# Minibinder mutations against a Lactobacillaceae iron chaperone

The target is an iron chaperone from Lactobacillaceae.

Target sequence: MKKNIEINNYINNLEEVSDQELAKHVRKIFFDNLPDDCEEKISYQMPGYYLNGPVIYFAIAAKHVGIYPTPAGVEAAVDQGLLDGYKYSKGAIQIPKNDPQFDSLIVKIIKLRVAQKIEE

Starting binder sequence: SIEELKEEALEIIIVAYIEADERGASERVKERIMEFRRRMKRAKSVREIRRVLESFERYLRRLR

Every structure and binding outcome here is computed, not measured.

## E to I at position 7, I to F at 14, R to K at 37

In the starting design, our first baseline, E7 grazes target A61 and H64, I14 packs against target Y44, M46 and Y68, and R37 contacts target Y44 and Q45. Predicted effect of the three mutations: unfavorable for binding. F14 adds target Y57 and K37 adds a hydrogen bond to the target Y44 backbone, but binder V15, I18 and E19 each lose a contact. The larger ring may displace the helix, though no mutation is isolated.

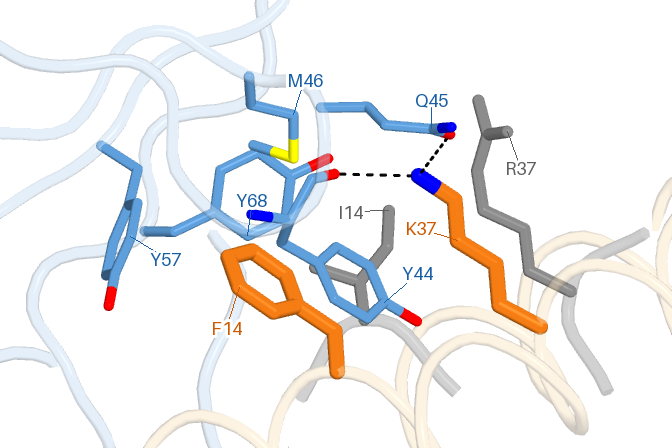
I to F at position 14 and R to K at 37 near target Y44, Q45, M46 and Y68, with old side chains gray, new ones orange and target residues blue. Dashes in these pictures mark polar contacts in a single prediction; the discussion ignores those that don't recur across predictions.

## E to N at position 19

Binder E19 rests on target P71 and forms a salt bridge with target K90. Swap in N and the design is predicted to be a much weaker binder. No reliable pose emerges, plausibly because a shorter, neutral amide cannot replace that charge pair.

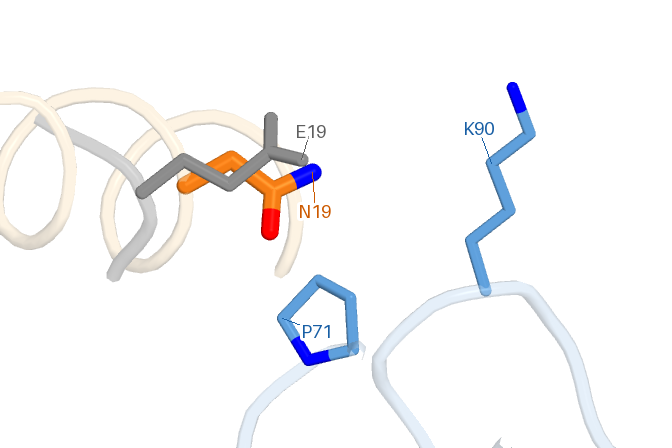
E to N at position 19, with target P71 and K90.

## E to R at position 11, E to F at 19, D to E at 21

E11 touches target A92, E19 pairs with target K90, and D21 hydrogen-bonds to target Y50 and Y57. Modelled together, these mutations hurt binding. The binder docks differently: R11 lies on target M46 and Y68, F19 covers target P54, Y57, T70 and P71, and E21 has no stable partner. The added packing apparently cannot offset the lost polar contacts.

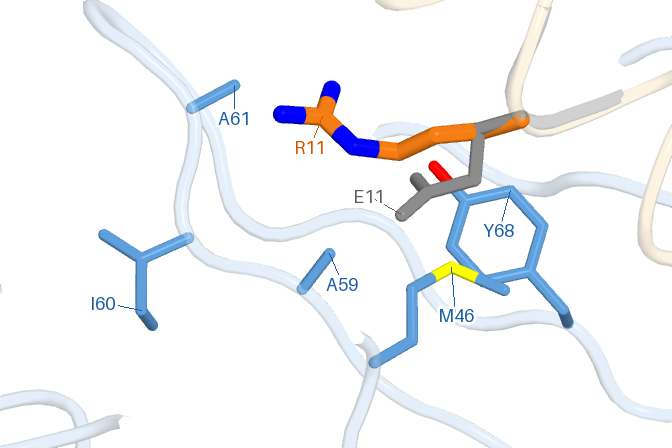
E to R at position 11 near target M46 and Y68, with the old binder overlaid on the new pose.

## Y to H at position 17, E to D at 22, M to Q at 34

Y17 and M34 both pack against target Y44, while E22 touches target P54 and pairs with target R113. The model suggests this candidate leaves affinity lower than before. H17 stays on target Y44, but Q34, I13 and I14 lose it, and the shorter D22 gives up its salt bridge. Thinner packing around that tyrosine may contribute.

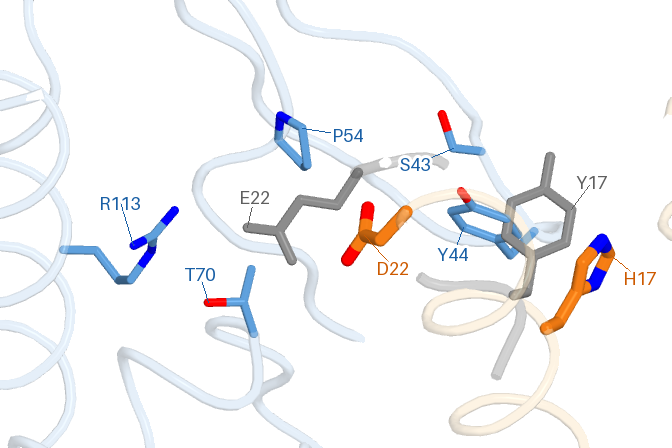
Y to H at position 17 and E to D at 22, with target Y44, P54 and R113.

## E to A at position 11

Binder E11 sits against target A92. Following mutation to A, the binder is expected to hold the target less tightly. A11 hardly reaches that residue, and I18, D21 and E22 each lose a contact, suggesting that a methyl group is too little to steady the helix.

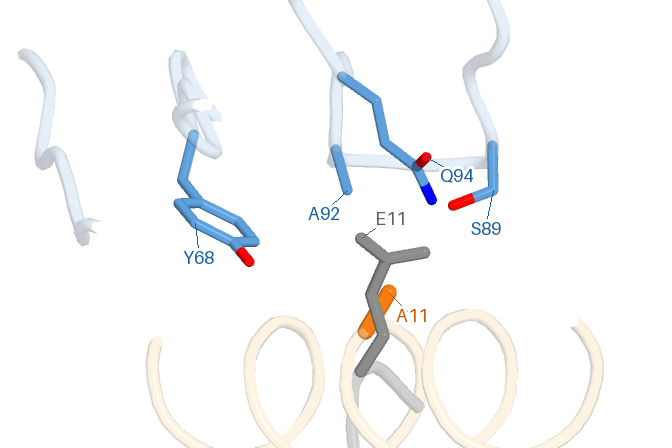
E to A at position 11, with target Y68, A92 and Q94.

## E to D at position 11

Binder E11 has only target A92 as a partner. Introduced here, D gives an improved predicted affinity and becomes part of the baseline. D11 keeps that contact and hydrogen-bonds to target Y68 and Q94, while E7 settles against target H64. The shorter acid seems better placed for these donors, outweighing lost bonds from D21 to target Y57 and E22 to target R113.

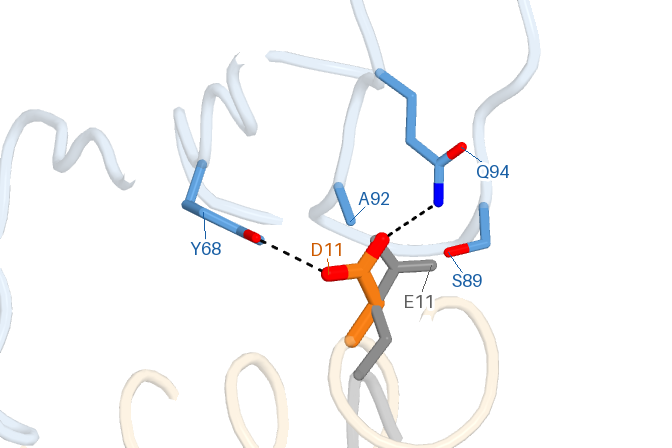
E to D at position 11, with target Y68, A92 and Q94.

## V to R at position 15, Y to W at 17, D to L at 21

V15 packs against target G91, Y17 lies on target Y44, and D21 hydrogen-bonds to target Y50. Predicted effect: strongly unfavorable for binding. The model finds no dependable placement. R15 may crowd the glycine and L21 has no side-chain hydrogen bonding, but the individual costs are unknown.

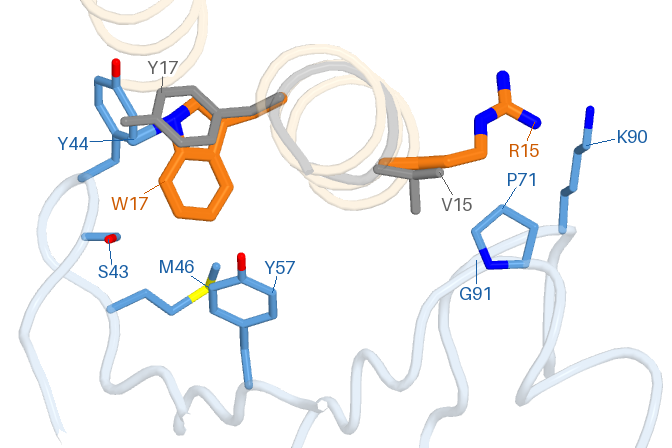
V to R at position 15 and Y to W at 17, with target Y44, K90 and G91.

## I to V at position 13, Y to H at 17, I to E at 18

I13 and Y17 contact target Y44, and I18 sits against target Y57 and Y68. Swap in all three and the modelled binder ends up far weaker. Its pose is unresolved. A charge facing those aromatic rings is one possible cause, alongside reduced packing at 13 and 17.

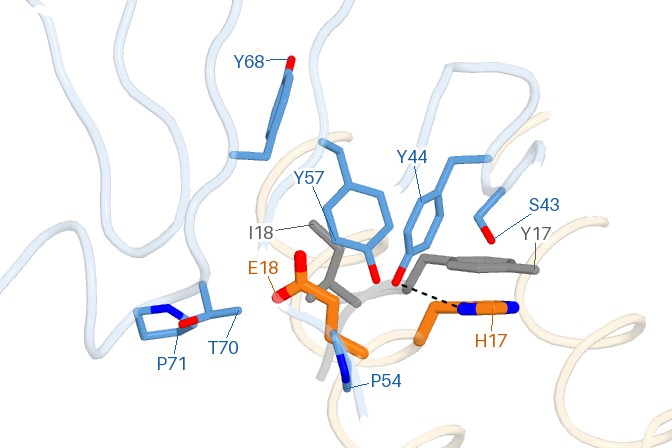
I to E at position 18 and Y to H at 17, with target Y44, Y57 and Y68.

## R to S at position 62

Binder R62, in the third helix, has no persistent target contact. Evaluated computationally, S neither helps nor hurts binding appreciably, and the baseline stays. S62 also finds no partner, which likely explains the indifference.

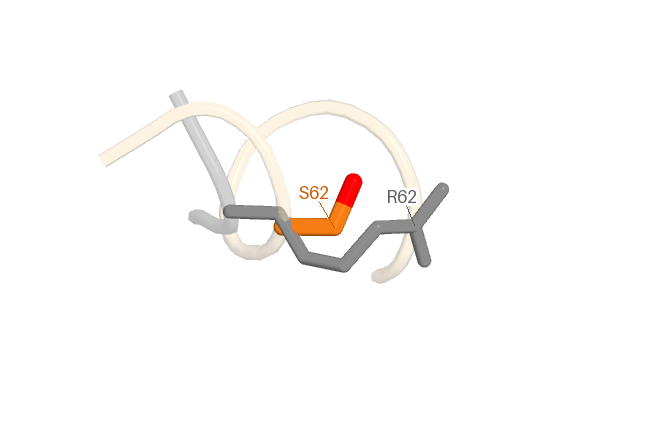
R to S at position 62, with no target residue near enough to draw.

## D to H at position 21

Binder D21 hydrogen-bonds to target Y50. The model suggests H leaves affinity far lower than before. H21 only brushes the tyrosine, and binder R37 loses its hydrogen bond to target Q45. The ring probably cannot reproduce the carboxylate's bonding geometry.

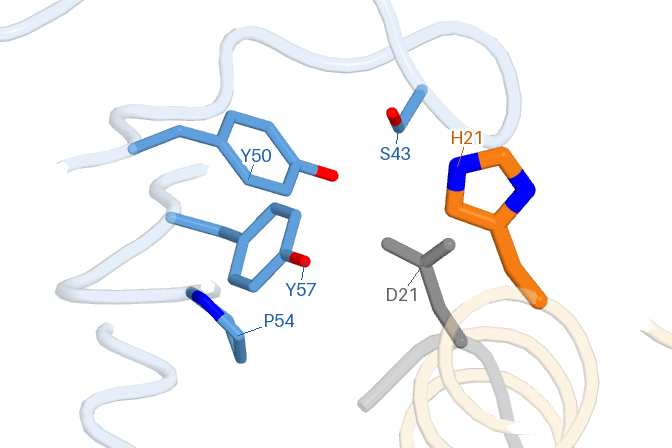
D to H at position 21, with target Y50, P54 and Y57.

## I to V at position 14, V to D at 15, M to K at 34

I14 covers target Y44, M46 and Y68, V15 meets target G91, and M34 touches target Y44 and Q45. Following these mutations, the binder is predicted to bind much less tightly. No trustworthy complex forms. Shrinking one nonpolar contact and charging two others could each contribute.

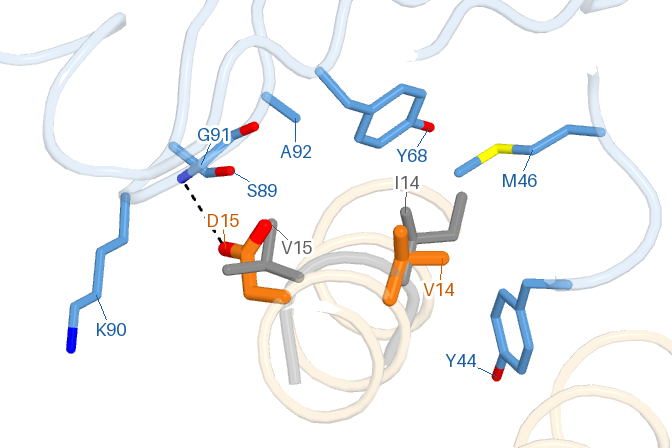
V to D at position 15 and I to V at 14, with target M46, Y68 and G91.

## E to R at position 7

Binder E7 now packs against target H64. Introduced here, R gives a severely compromised predicted affinity. R7 skims target H64, Y68 and Q94, and D11 loses its hydrogen bond to Q94. The long cation may disturb that neighboring polar site.

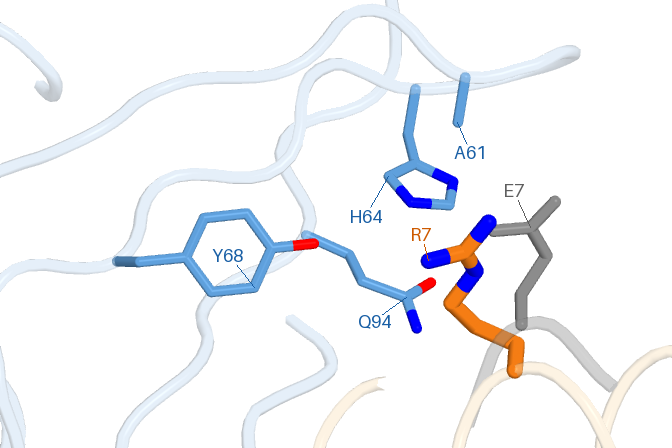
E to R at position 7, with target H64, Y68 and Q94.

## E to R at position 22

Binder E22 rests on target P54. Predicted effect of R: strongly unfavorable for binding. R22 keeps the proline contact, but the E19 salt bridge to target K90 disappears, as do contacts from I13 and R37. Positive charge may be unwelcome near target R113, although the contacts do not establish this.

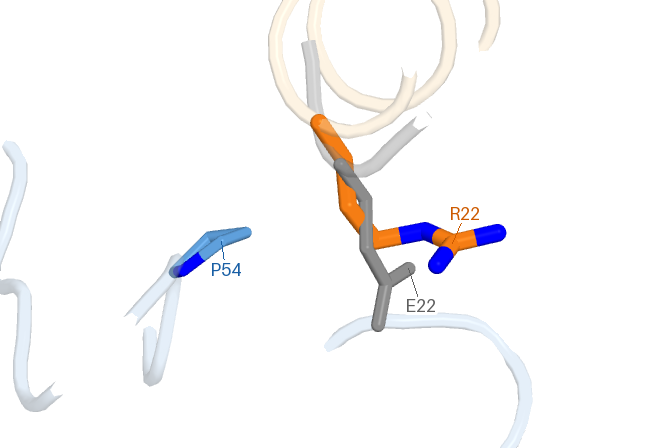
E to R at position 22, with target P54.

## I to R at position 18

Binder I18 packs against target Y57 and Y68. Swap in R and the computed result is a much weaker binder, without a credible pose. As with the earlier E, a charged side chain seems poorly suited to this aromatic surface.

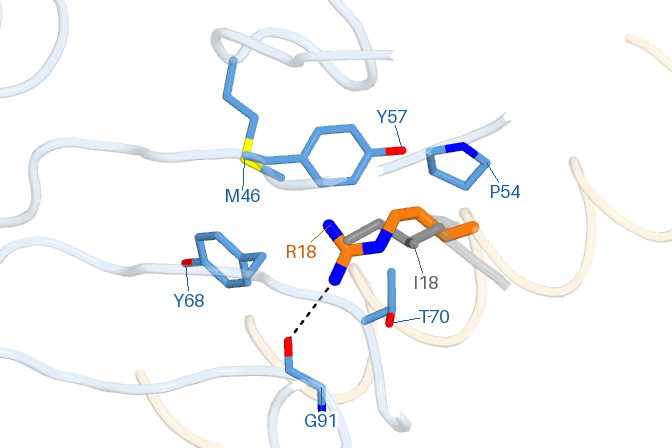
I to R at position 18, with target Y57, Y68 and T70.

## Y to L at position 17, D to E at 21, E to I at 22

Y17 touches target Y44, D21 bonds to target Y50, and E22 meets target P54. Evaluated together in the model, the mutations help binding, and all three enter the baseline. L17 remains on target Y44, the longer E21 hydrogen-bonds to both target Y44 and Y50, and I22 packs against target P54 and T70. I13, I14 and R37 stop packing on target Y44, though R37 gains a bond to its backbone. E21 found no partner in the differently docked earlier candidate, so its value may depend on its neighbors; credit belongs to the set.

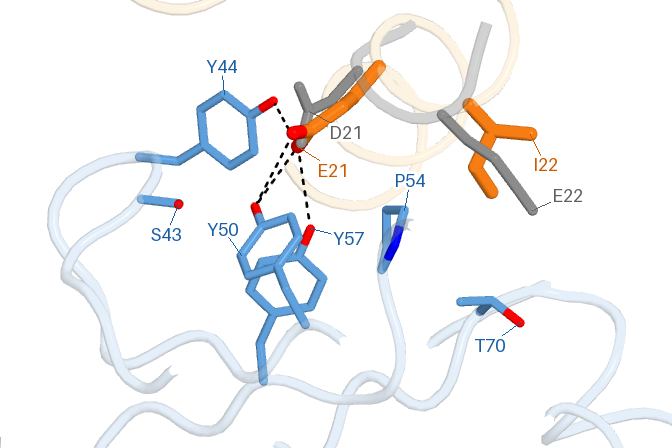
D to E at position 21 and E to I at 22, with target Y44, Y50, P54 and T70.

## R to K at position 37

Binder R37, in the second helix, hydrogen-bonds to the backbone of target Y44. The model suggests K leaves affinity higher than before, so it is carried forward. K37 makes the same bond, and the contacts do not explain the gain. The first candidate also contained K37, but alongside other mutations and on a different baseline.

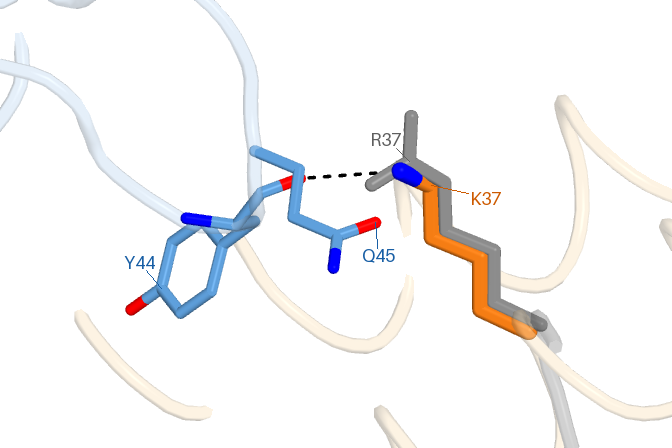
R to K at position 37, with target Y44 and Q45.

## D to I at position 11, I to F at 18, K to I at 37

D11 bonds to target Y68 and Q94, I18 packs on target Y57 and Y68, and K37 bonds to the target Y44 backbone. Following these mutations, the binder is expected to bind far less tightly. Its placement is uncertain. Neither isoleucine can supply the side-chain hydrogen bonds, and F18 may be too bulky.

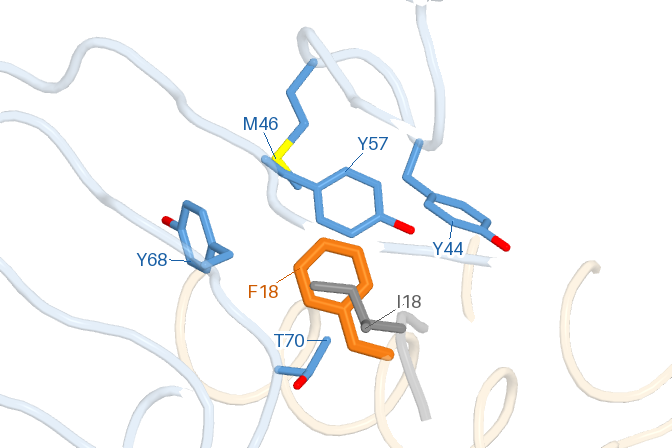
I to F at position 18, with target Y57, Y68 and T70.

## The final design and what the target wants

The best design carries D11, L17, E21, I22 and K37. It has a confidently modelled interface and is predicted to bind far better than the start.

Final binder sequence: SIEELKEEALDIIIVALIEAEIRGASERVKERIMEFKRRMKRAKSVREIRRVLESFERYLRRLR

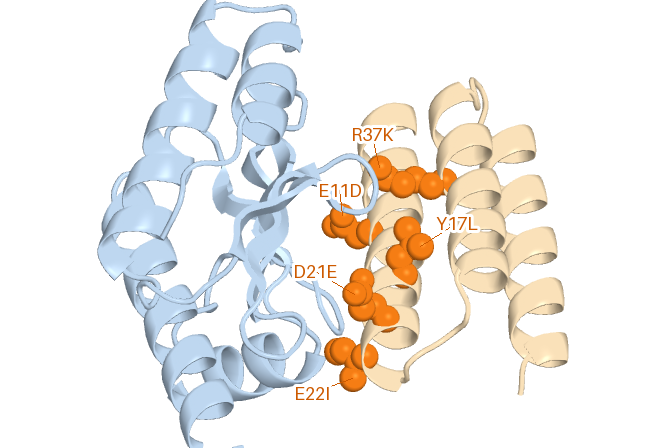
The final complex, with the target pale blue, the binder pale orange and side chains that differ from the start as orange spheres.

The predictions favor a first helix with a nonpolar face: I14 against target M46 and Y68, V15 against target G91, and I18 against target Y57 and Y68. Acids border this face, with E7 beside target H64, the short D11 bonding to target Y68 and Q94, and E19 pairing with target K90.

Farther along, they favor L17, E21 and I22 as a set, placing an acid between target Y44 and Y50 and aliphatic side chains on target Y44 and P54. The second helix adds K30 and M34 packing against target Y44, with K37 bonding to its backbone.

The single mutations argue against R at 7, 18 or 22, A at 11, N at 19 and H at 21. Bulky rings at 14 or 18 and charges at 15 also look unfavorable, though they appear only in combinations. Position 62, away from the interface, tolerates serine in the model.